# Nanobody design against a FeoA-like domain

The FeoA-like domain-containing ferrous iron transporter protein from Chromatiaceae poses a problem of mixed chemistry. Nonpolar side chains on its strands and loops lie among charged groups and backbone hydrogen-bonding sites, and a binder has to accommodate all of them. The structures and outcomes here are computed, and none comes from an assay.

Target sequence: MADDNTLVRVCTLLGGRQLVRRLTELGLNQGAELRVVQRQGGGLIVARGETRIALGGGMAAKILVTDAAIA

Starting nanobody (VHH): QVQLQESGGGLVQAGGSLRLSCAASGNISGVYFNGWYRQAPGKERELVAGIFDGGSTVYADSVKGRFTISRDNAKNTVYLQMNSLKPEDTAVYYCAVFFRLPGGLNRVVPYWGQGTQVTVSS

Structure prediction before any mutation:
């Protein structure tokens, strides 16, 4: 699974202004770089630098990412 | 490889309607999300509406109830029906497709159309 410690970048957020605001507060807005640390049920734990962030499945489904080396 | 062709833009008076089309050519297997974005002068590009491969949709709050996205799989075409248009809807509208790659998060490869101008006069 390429998601283990692969550096990715947020490409687009599939939601409205409220979703964008919430993810921006977590540092996961468009252009943010992150790594997948762990899957848990329908959600994910991601890392932005040294910070771990738990994302529920509904929120994780609304974040599209590209590989950081490509973009 | 995928090419996207937008059409249906133009000049319309406030309260009017337009229907945008995005025809995709090439191999569209694996499209995860097909969306319409818009960019007004001096502003960042924003998501307007989109449709997932499973058929569920998402809309920007500013267009809910006025815009409807739909898909015709036989024609590889996605439509944006824009009703009750307002001057603030004036923008270049871009079609985008996002192909899903294997992996954990929704890893994607984006393709963008060239854009179509929508101008709503007061």
């Amino acid at each position: 699974m390429a998601d283990d410690n692969t550096l990715v970048r947020v490409c687009t957020l599939l939601g409205g202004r409220q979703l964008v605001r919430r993810l921006t507060e977590l540092g996961l807005n468009q252009g943010a770089e992150l790594r997948v640390v762990q899957r848990q049920g329908g959600g994910l734990i991601v890392a932005r630098g040294e910070t771990r962030i738990a994302l529920g499945g509904g929120m994780a489904a609304k974040i599209l990412v590209t590989d950081a080396a490509i973009a | 490889q995928v090419q996207l062709q937008e059409s249906g833009g133009g000049l319309v008076q406030a309260g009017g309607s337009l229907r945008l089309s995005c025809a995709a050519s090439g191999n569209i297997s694996g499209v995860y999300f097909n969306g319409w974005y818009r960019q007004a002068p001096g502003k960042e590009r924003e998501l307007v509406a989109g449709i997932f491969d499973g058929g569920s949709t998402v809309y920007a709050d500013s267009v809910k109830g006025r815009f409807t996205i739909s898909r015709d799989n036989a024609k590889n075409t996605v439509y944006l029906q824009m009703n009750s248009l307002k001057p603030e809807d004036t923008a270049v509208y871009y079609c985008a497709v996002f192909f899903r790659l294997p992996g954990g998060l929704n890893r994607v490869v984006p393709y963008w159309g060239q854009g179509t101008q929508v101008t709503v006069s007061s």

Numbering is sequential along each chain, not by an antibody scheme. At the start, the binder's CDR3 pairs backbone to backbone with target Val65, while CDR1, CDR2 and the framework cover target Thr12, Leu14 and Leu64. Each variant changes the binder and is compared with the running best, initially the starting design.

1. Pro110→Ile against the running best: predicted binding favors the running best by a wide margin. Pro110, in CDR3, rests on target Thr66, and the variant has no reliable pose. Isoleucine is also nonpolar, so the ring's restraint on the backbone may be what matters.

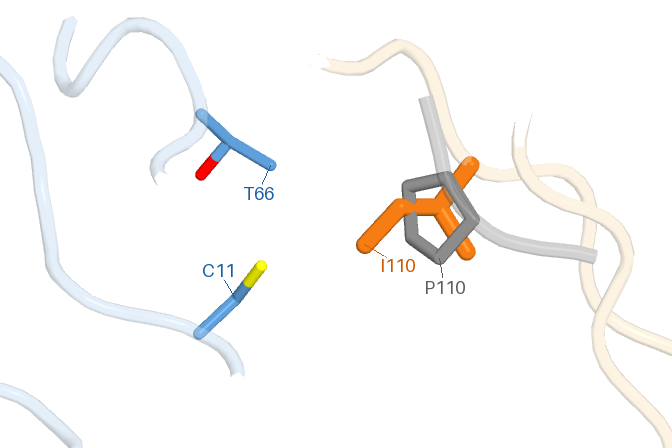
Pro110→Ile near target Cys11 and Thr66, with the old side chain gray, the new one orange and target residues blue. Dashes in these pictures mark polar contacts in a single prediction; the text goes by what most predictions agree on, which may be fewer bonds.

2. For Phe52→Ile + Val58→Asp + Pro110→Asn, the predicted change in binding is a large decrease. In CDR2, Phe52 lies against target Leu14, and Val58 grazes Leu14 and Gly15. The variant cannot be placed with confidence. Losing the proline is a plausible cause, but so is putting a charge beside a leucine.

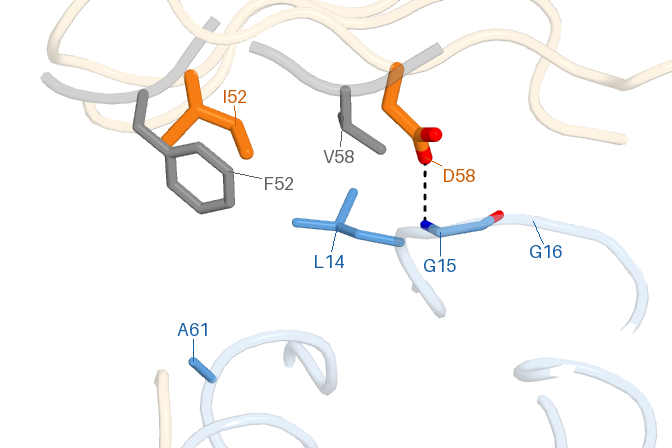
Val58→Asp and Phe52→Ile near target Leu14, Gly15 and Gly16.

3. Incorporating Tyr32→Phe + Phe33→Tyr + Phe52→Ile is expected to reduce affinity. In CDR1, position 32 stays on target Leu64, and position 33 adds Leu64 to its Leu14 contact. Ile52 still meets Leu14. With every partner retained, the contacts do not explain the loss.

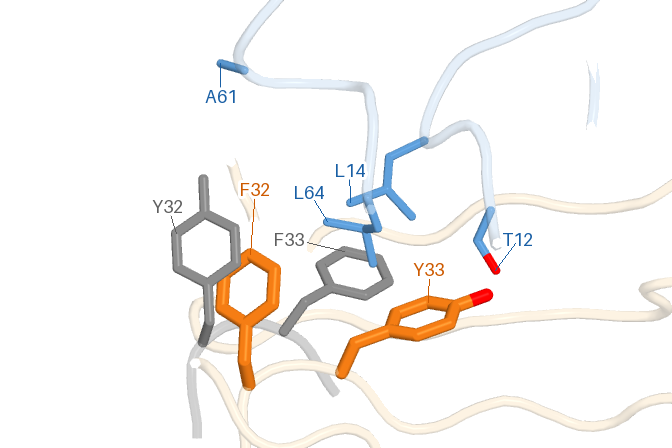
Phe33→Tyr and Tyr32→Phe near target Leu14 and Leu64.

4. With Leu105→Ile applied, modelled binding is about the same, and the change is not kept. This CDR3 leucine sits against target Val36, Leu44 and Val65, and isoleucine keeps the first two. The nonpolar patch appears to accept either isomer.

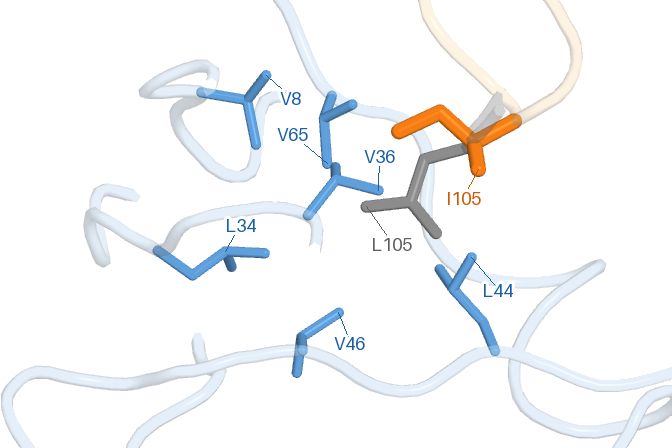
Leu105→Ile among target Val36, Leu44 and Val65.

5. Phe33→Pro + Val58→Ile + Leu105→Gln leaves the predicted advantage with the running best. Pro33 still meets target Leu14 and Ile58 only brushes it, while Gln105 leaves the nonpolar patch and makes a backbone hydrogen bond with target Met1. Binder Leu47, Asn106 and Val108 gain contacts, but Phe52 loses target Leu14 and Arg107 loses target Val65. Vacating the patch may be costly, though no change is tested alone.

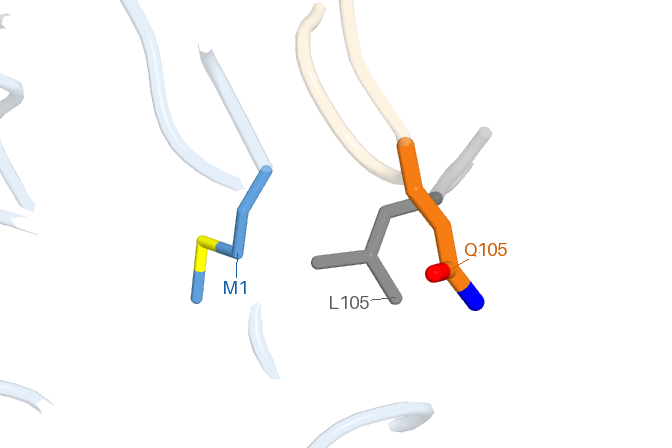
Leu105→Gln near target Met1, with the old binder laid onto the new pose.

6. Phe33→Leu + Gly104→Pro + Leu105→Ile gives an increase in predicted binding and becomes the running best. Gly104, in CDR3, hardly reaches target Asp3 and Arg39, whereas proline settles against Arg39 and Leu44. Ile105 covers the same patch as leucine, and Leu33 only skims target Leu14 and Leu64. The added packing at 104 is a candidate cause, but this variant cannot apportion the credit.

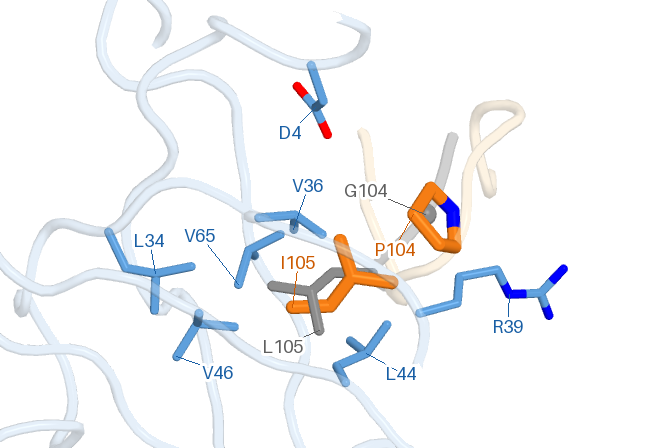
Gly104→Pro and Leu105→Ile near target Val36, Arg39, Leu44 and Val65.

7. Incorporating Pro104→Thr + Val108→Ile + Pro110→Ser is predicted to lower affinity. Thr104 keeps target Arg39 and hydrogen-bonds to Asp3, as does the backbone of binder Ile105, but it gives up Leu44. Ile108, in CDR3, shifts from target Leu64 to Cys11 and Thr66 while staying paired with Val65. Ser110 has no lasting contact where proline touched Cys11 and Thr66. The new hydrogen bonds apparently do not offset the loss of packing or of both prolines.

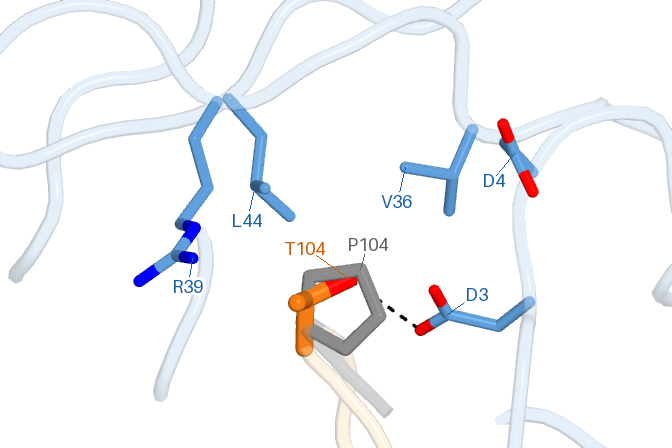
Pro104→Thr near target Asp3, Arg39 and Leu44.

8. With Val58→Ile + Pro104→Asp + Ile105→Leu applied, computed binding is roughly maintained, and the running best stands. Ile58 makes fuller contact with target Leu14, and Leu105 holds the patch. Asp104 keeps target Arg39 and Leu44, adds Val36 and forms a salt bridge with Arg39. That pairing may compensate for the missing ring, but the set brings no net gain.

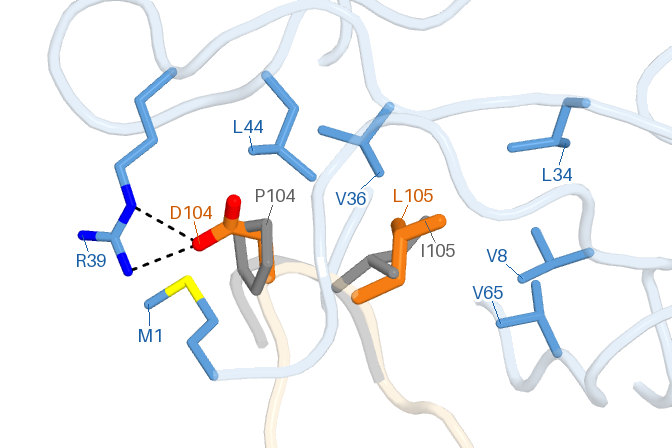
Pro104→Asp and Ile105→Leu near target Val36, Arg39 and Leu44.

9. Ile105→Asn against the running best: the predicted advantage goes heavily to the running best. Asparagine hydrogen-bonds to target Arg39 but abandons Val36, Leu44 and Val65. Binder Tyr32 gains packing on target Leu64, and Asn106 gains a bond to the Ala60 backbone, yet neither makes up the loss. This single change suggests that the patch needs a nonpolar partner.

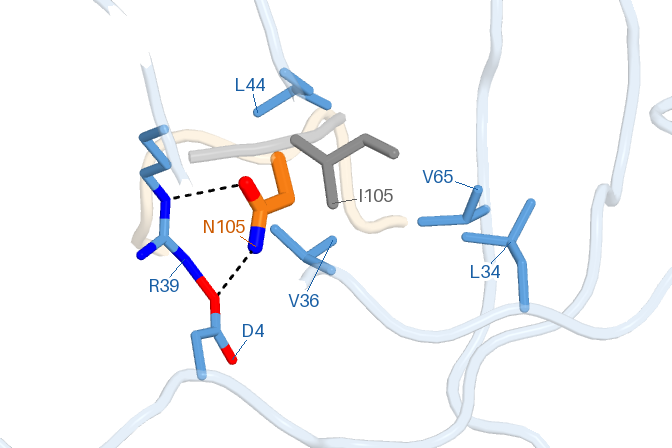
Ile105→Asn near target Val36, Arg39, Leu44 and Val65.

10. For Tyr32→Arg + Phe98→Lys + Asn106→Ser, predicted binding falls sharply. All three original residues border target Leu64, Tyr32 only lightly and Phe98 from CDR3. Asn106 also bonds to the backbones of target Ala61 and Val65. No credible pose emerges, possibly because two positive charges now flank a leucine, although the serine could contribute.

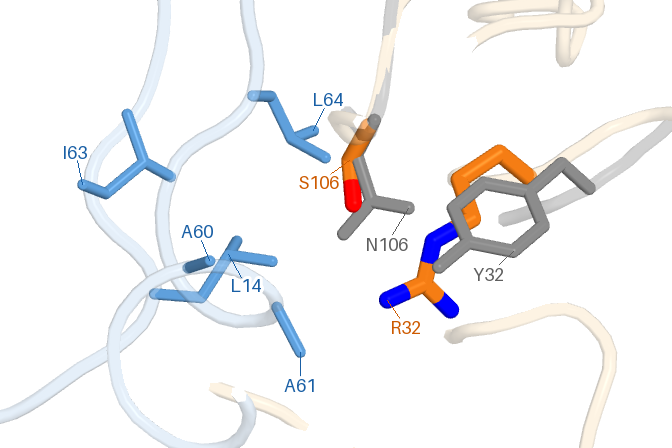
Tyr32→Arg and Asn106→Ser near target Ala61 and Leu64.

11. Incorporating Ile105→Gln + Asn106→Lys + Pro110→Met is expected to cut affinity greatly. The original residues span target Val36, Leu44, Ala61 and Leu64 through Thr66, and the variant's pose is too uncertain to read. A polar residue at 105 and a replacement for Pro110 have each been costly alone, so little can be inferred about the lysine.

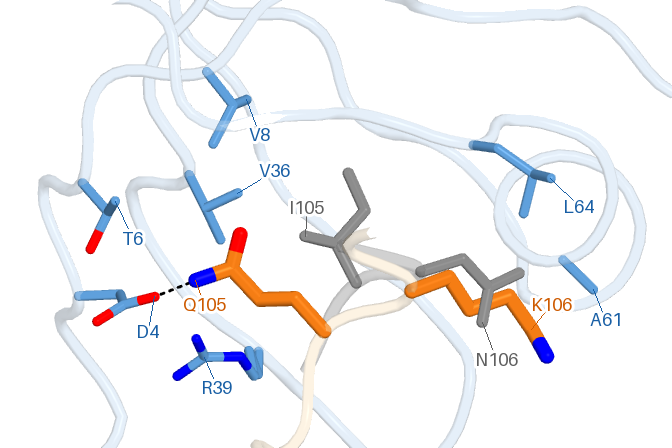
Ile105→Gln and Asn106→Lys near target Val36, Ala61 and Leu64.

12. With Asn106→Ile applied, predicted binding is essentially unchanged, so asparagine stays. Isoleucine trades the hydrogen bond to the target's Ala61 backbone for packing on that residue, and keeps both the Leu64 contact and the backbone pairing with Val65. The side-chain hydrogen bond therefore seems replaceable.

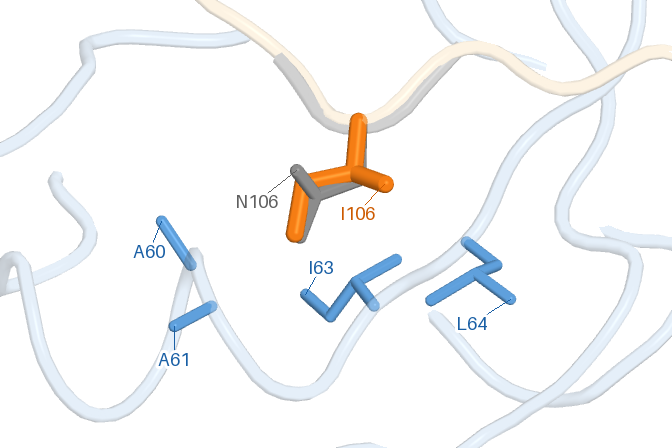
Asn106→Ile near target Ala61 and Leu64.

13. Pro104→Leu roughly ties with the running best in predicted binding and is not adopted. Leucine leaves target Arg39 and Leu44 to lie against Asp3 and Val36, with a backbone hydrogen bond to Asp3. One set of contacts appears able to stand in for the other.

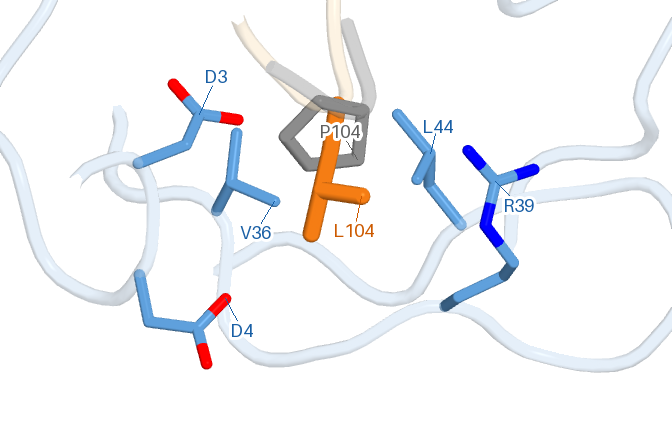
Pro104→Leu near target Asp3, Val36, Arg39 and Leu44.

14. For Pro104→Gly, the computed change in binding is a decrease. Glycine loses target Leu44 and only grazes Arg39. This reversal isolates position 104 and supports proline's part in the gain of variant 6. Since leucine does about as well as proline, side-chain contact is a likelier explanation than the ring itself.

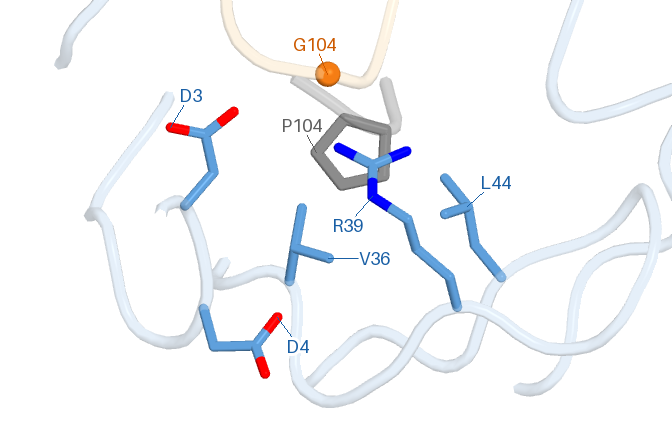
Pro104→Gly near target Arg39 and Leu44.

15. Incorporating Val108→Trp is predicted to reduce affinity severely. Valine touches target Leu64 while its backbone pairs with Val65, and with tryptophan no dependable pose is found. The large indole probably cannot fit where the two backbones come so close.

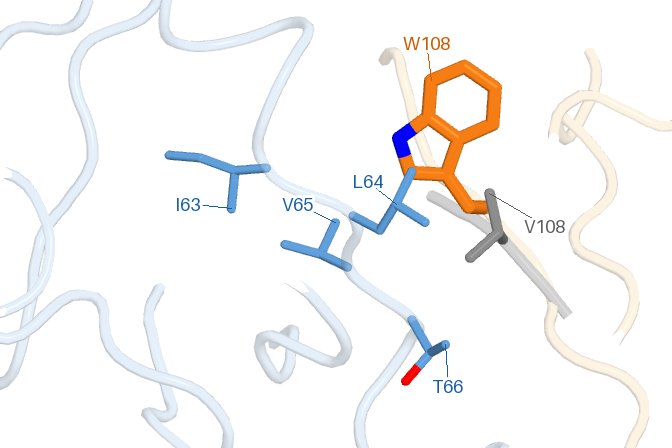
Val108→Trp near target Leu64, Val65 and Thr66.

16. With Val58→Met applied, modelled binding holds about level, and valine is retained. The longer side chain turns a glancing touch on target Leu14 into packing. Binder Leu33 also closes on Leu14, and Val108 on target Cys11. These extra contacts bring no clear benefit, suggesting that position 58 is peripheral.

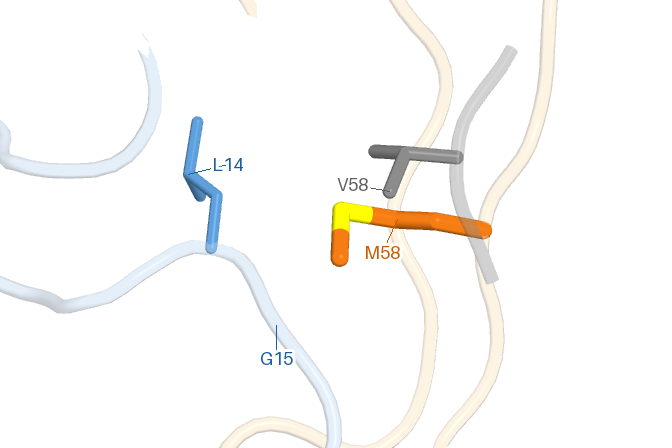
Val58→Met near target Leu14 and Gly15.

17. Phe52→Leu against the running best: the predicted advantage goes to the variant, which becomes the running best. Both side chains lie against target Leu14. Binder Tyr32 gains packing on target Leu64, while framework Tyr37 loses packing on Thr12. The smaller leucine may let the binder seat differently, but the contacts do not settle the cause.

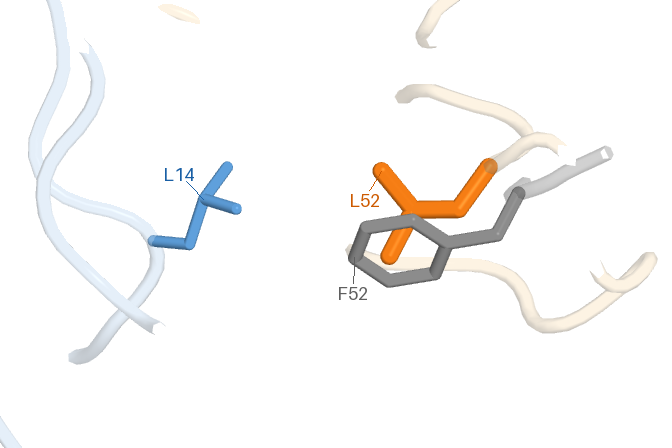
Phe52→Leu beside target Leu14.

The best design overall is variant 17, carrying Phe33→Leu + Phe52→Leu + Gly104→Pro + Leu105→Ile. It is predicted to bind far better than the start, with moderate confidence in the modelled interface.

Final sequence: QVQLQESGGGLVQAGGSLRLSCAASGNISGVYLNGWYRQAPGKERELVAGILDGGSTVYADSVKGRFTISRDNAKNTVYLQMNSLKPEDTAVYYCAVFFRLPGPINRVVPYWGQGTQVTVSS

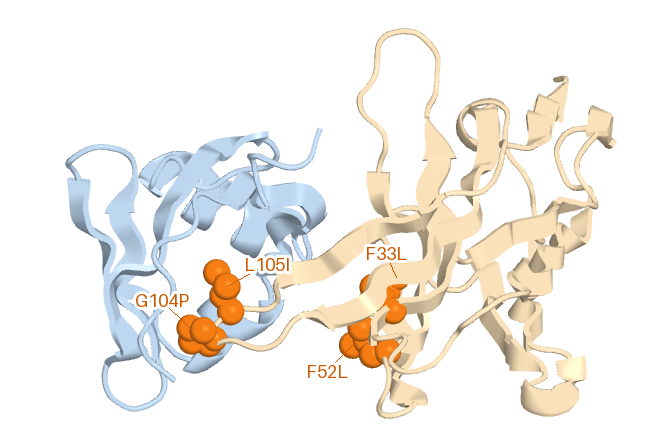
The final complex, with the target pale blue, the binder pale orange and side chains that differ from the start as orange spheres.

The predictions favor a binder whose CDR3 pairs with the backbone of target Val65 through positions 106 and 108, and places leucine or isoleucine at 105 against target Val36, Leu44 and Val65. Position 104 does best with a side chain that packs, such as proline or leucine. Position 106 accepts asparagine or isoleucine, while valine at 108 and proline at 110 are worth keeping. Against target Leu14, leucine is preferred to phenylalanine at 52, and enlarging 58 adds little.

The final model also has binder Tyr32 and Phe98 on target Leu64, a hydrogen bond from binder Tyr37 to target Thr12, and a salt bridge from binder Arg107 to target Asp67, though none is tested alone. The predictions argue against a polar residue at 105, glycine at 104, tryptophan at 108 and replacing Pro110. Less firmly, since the evidence comes from combined changes, they discourage charges beside target Leu14 or Leu64.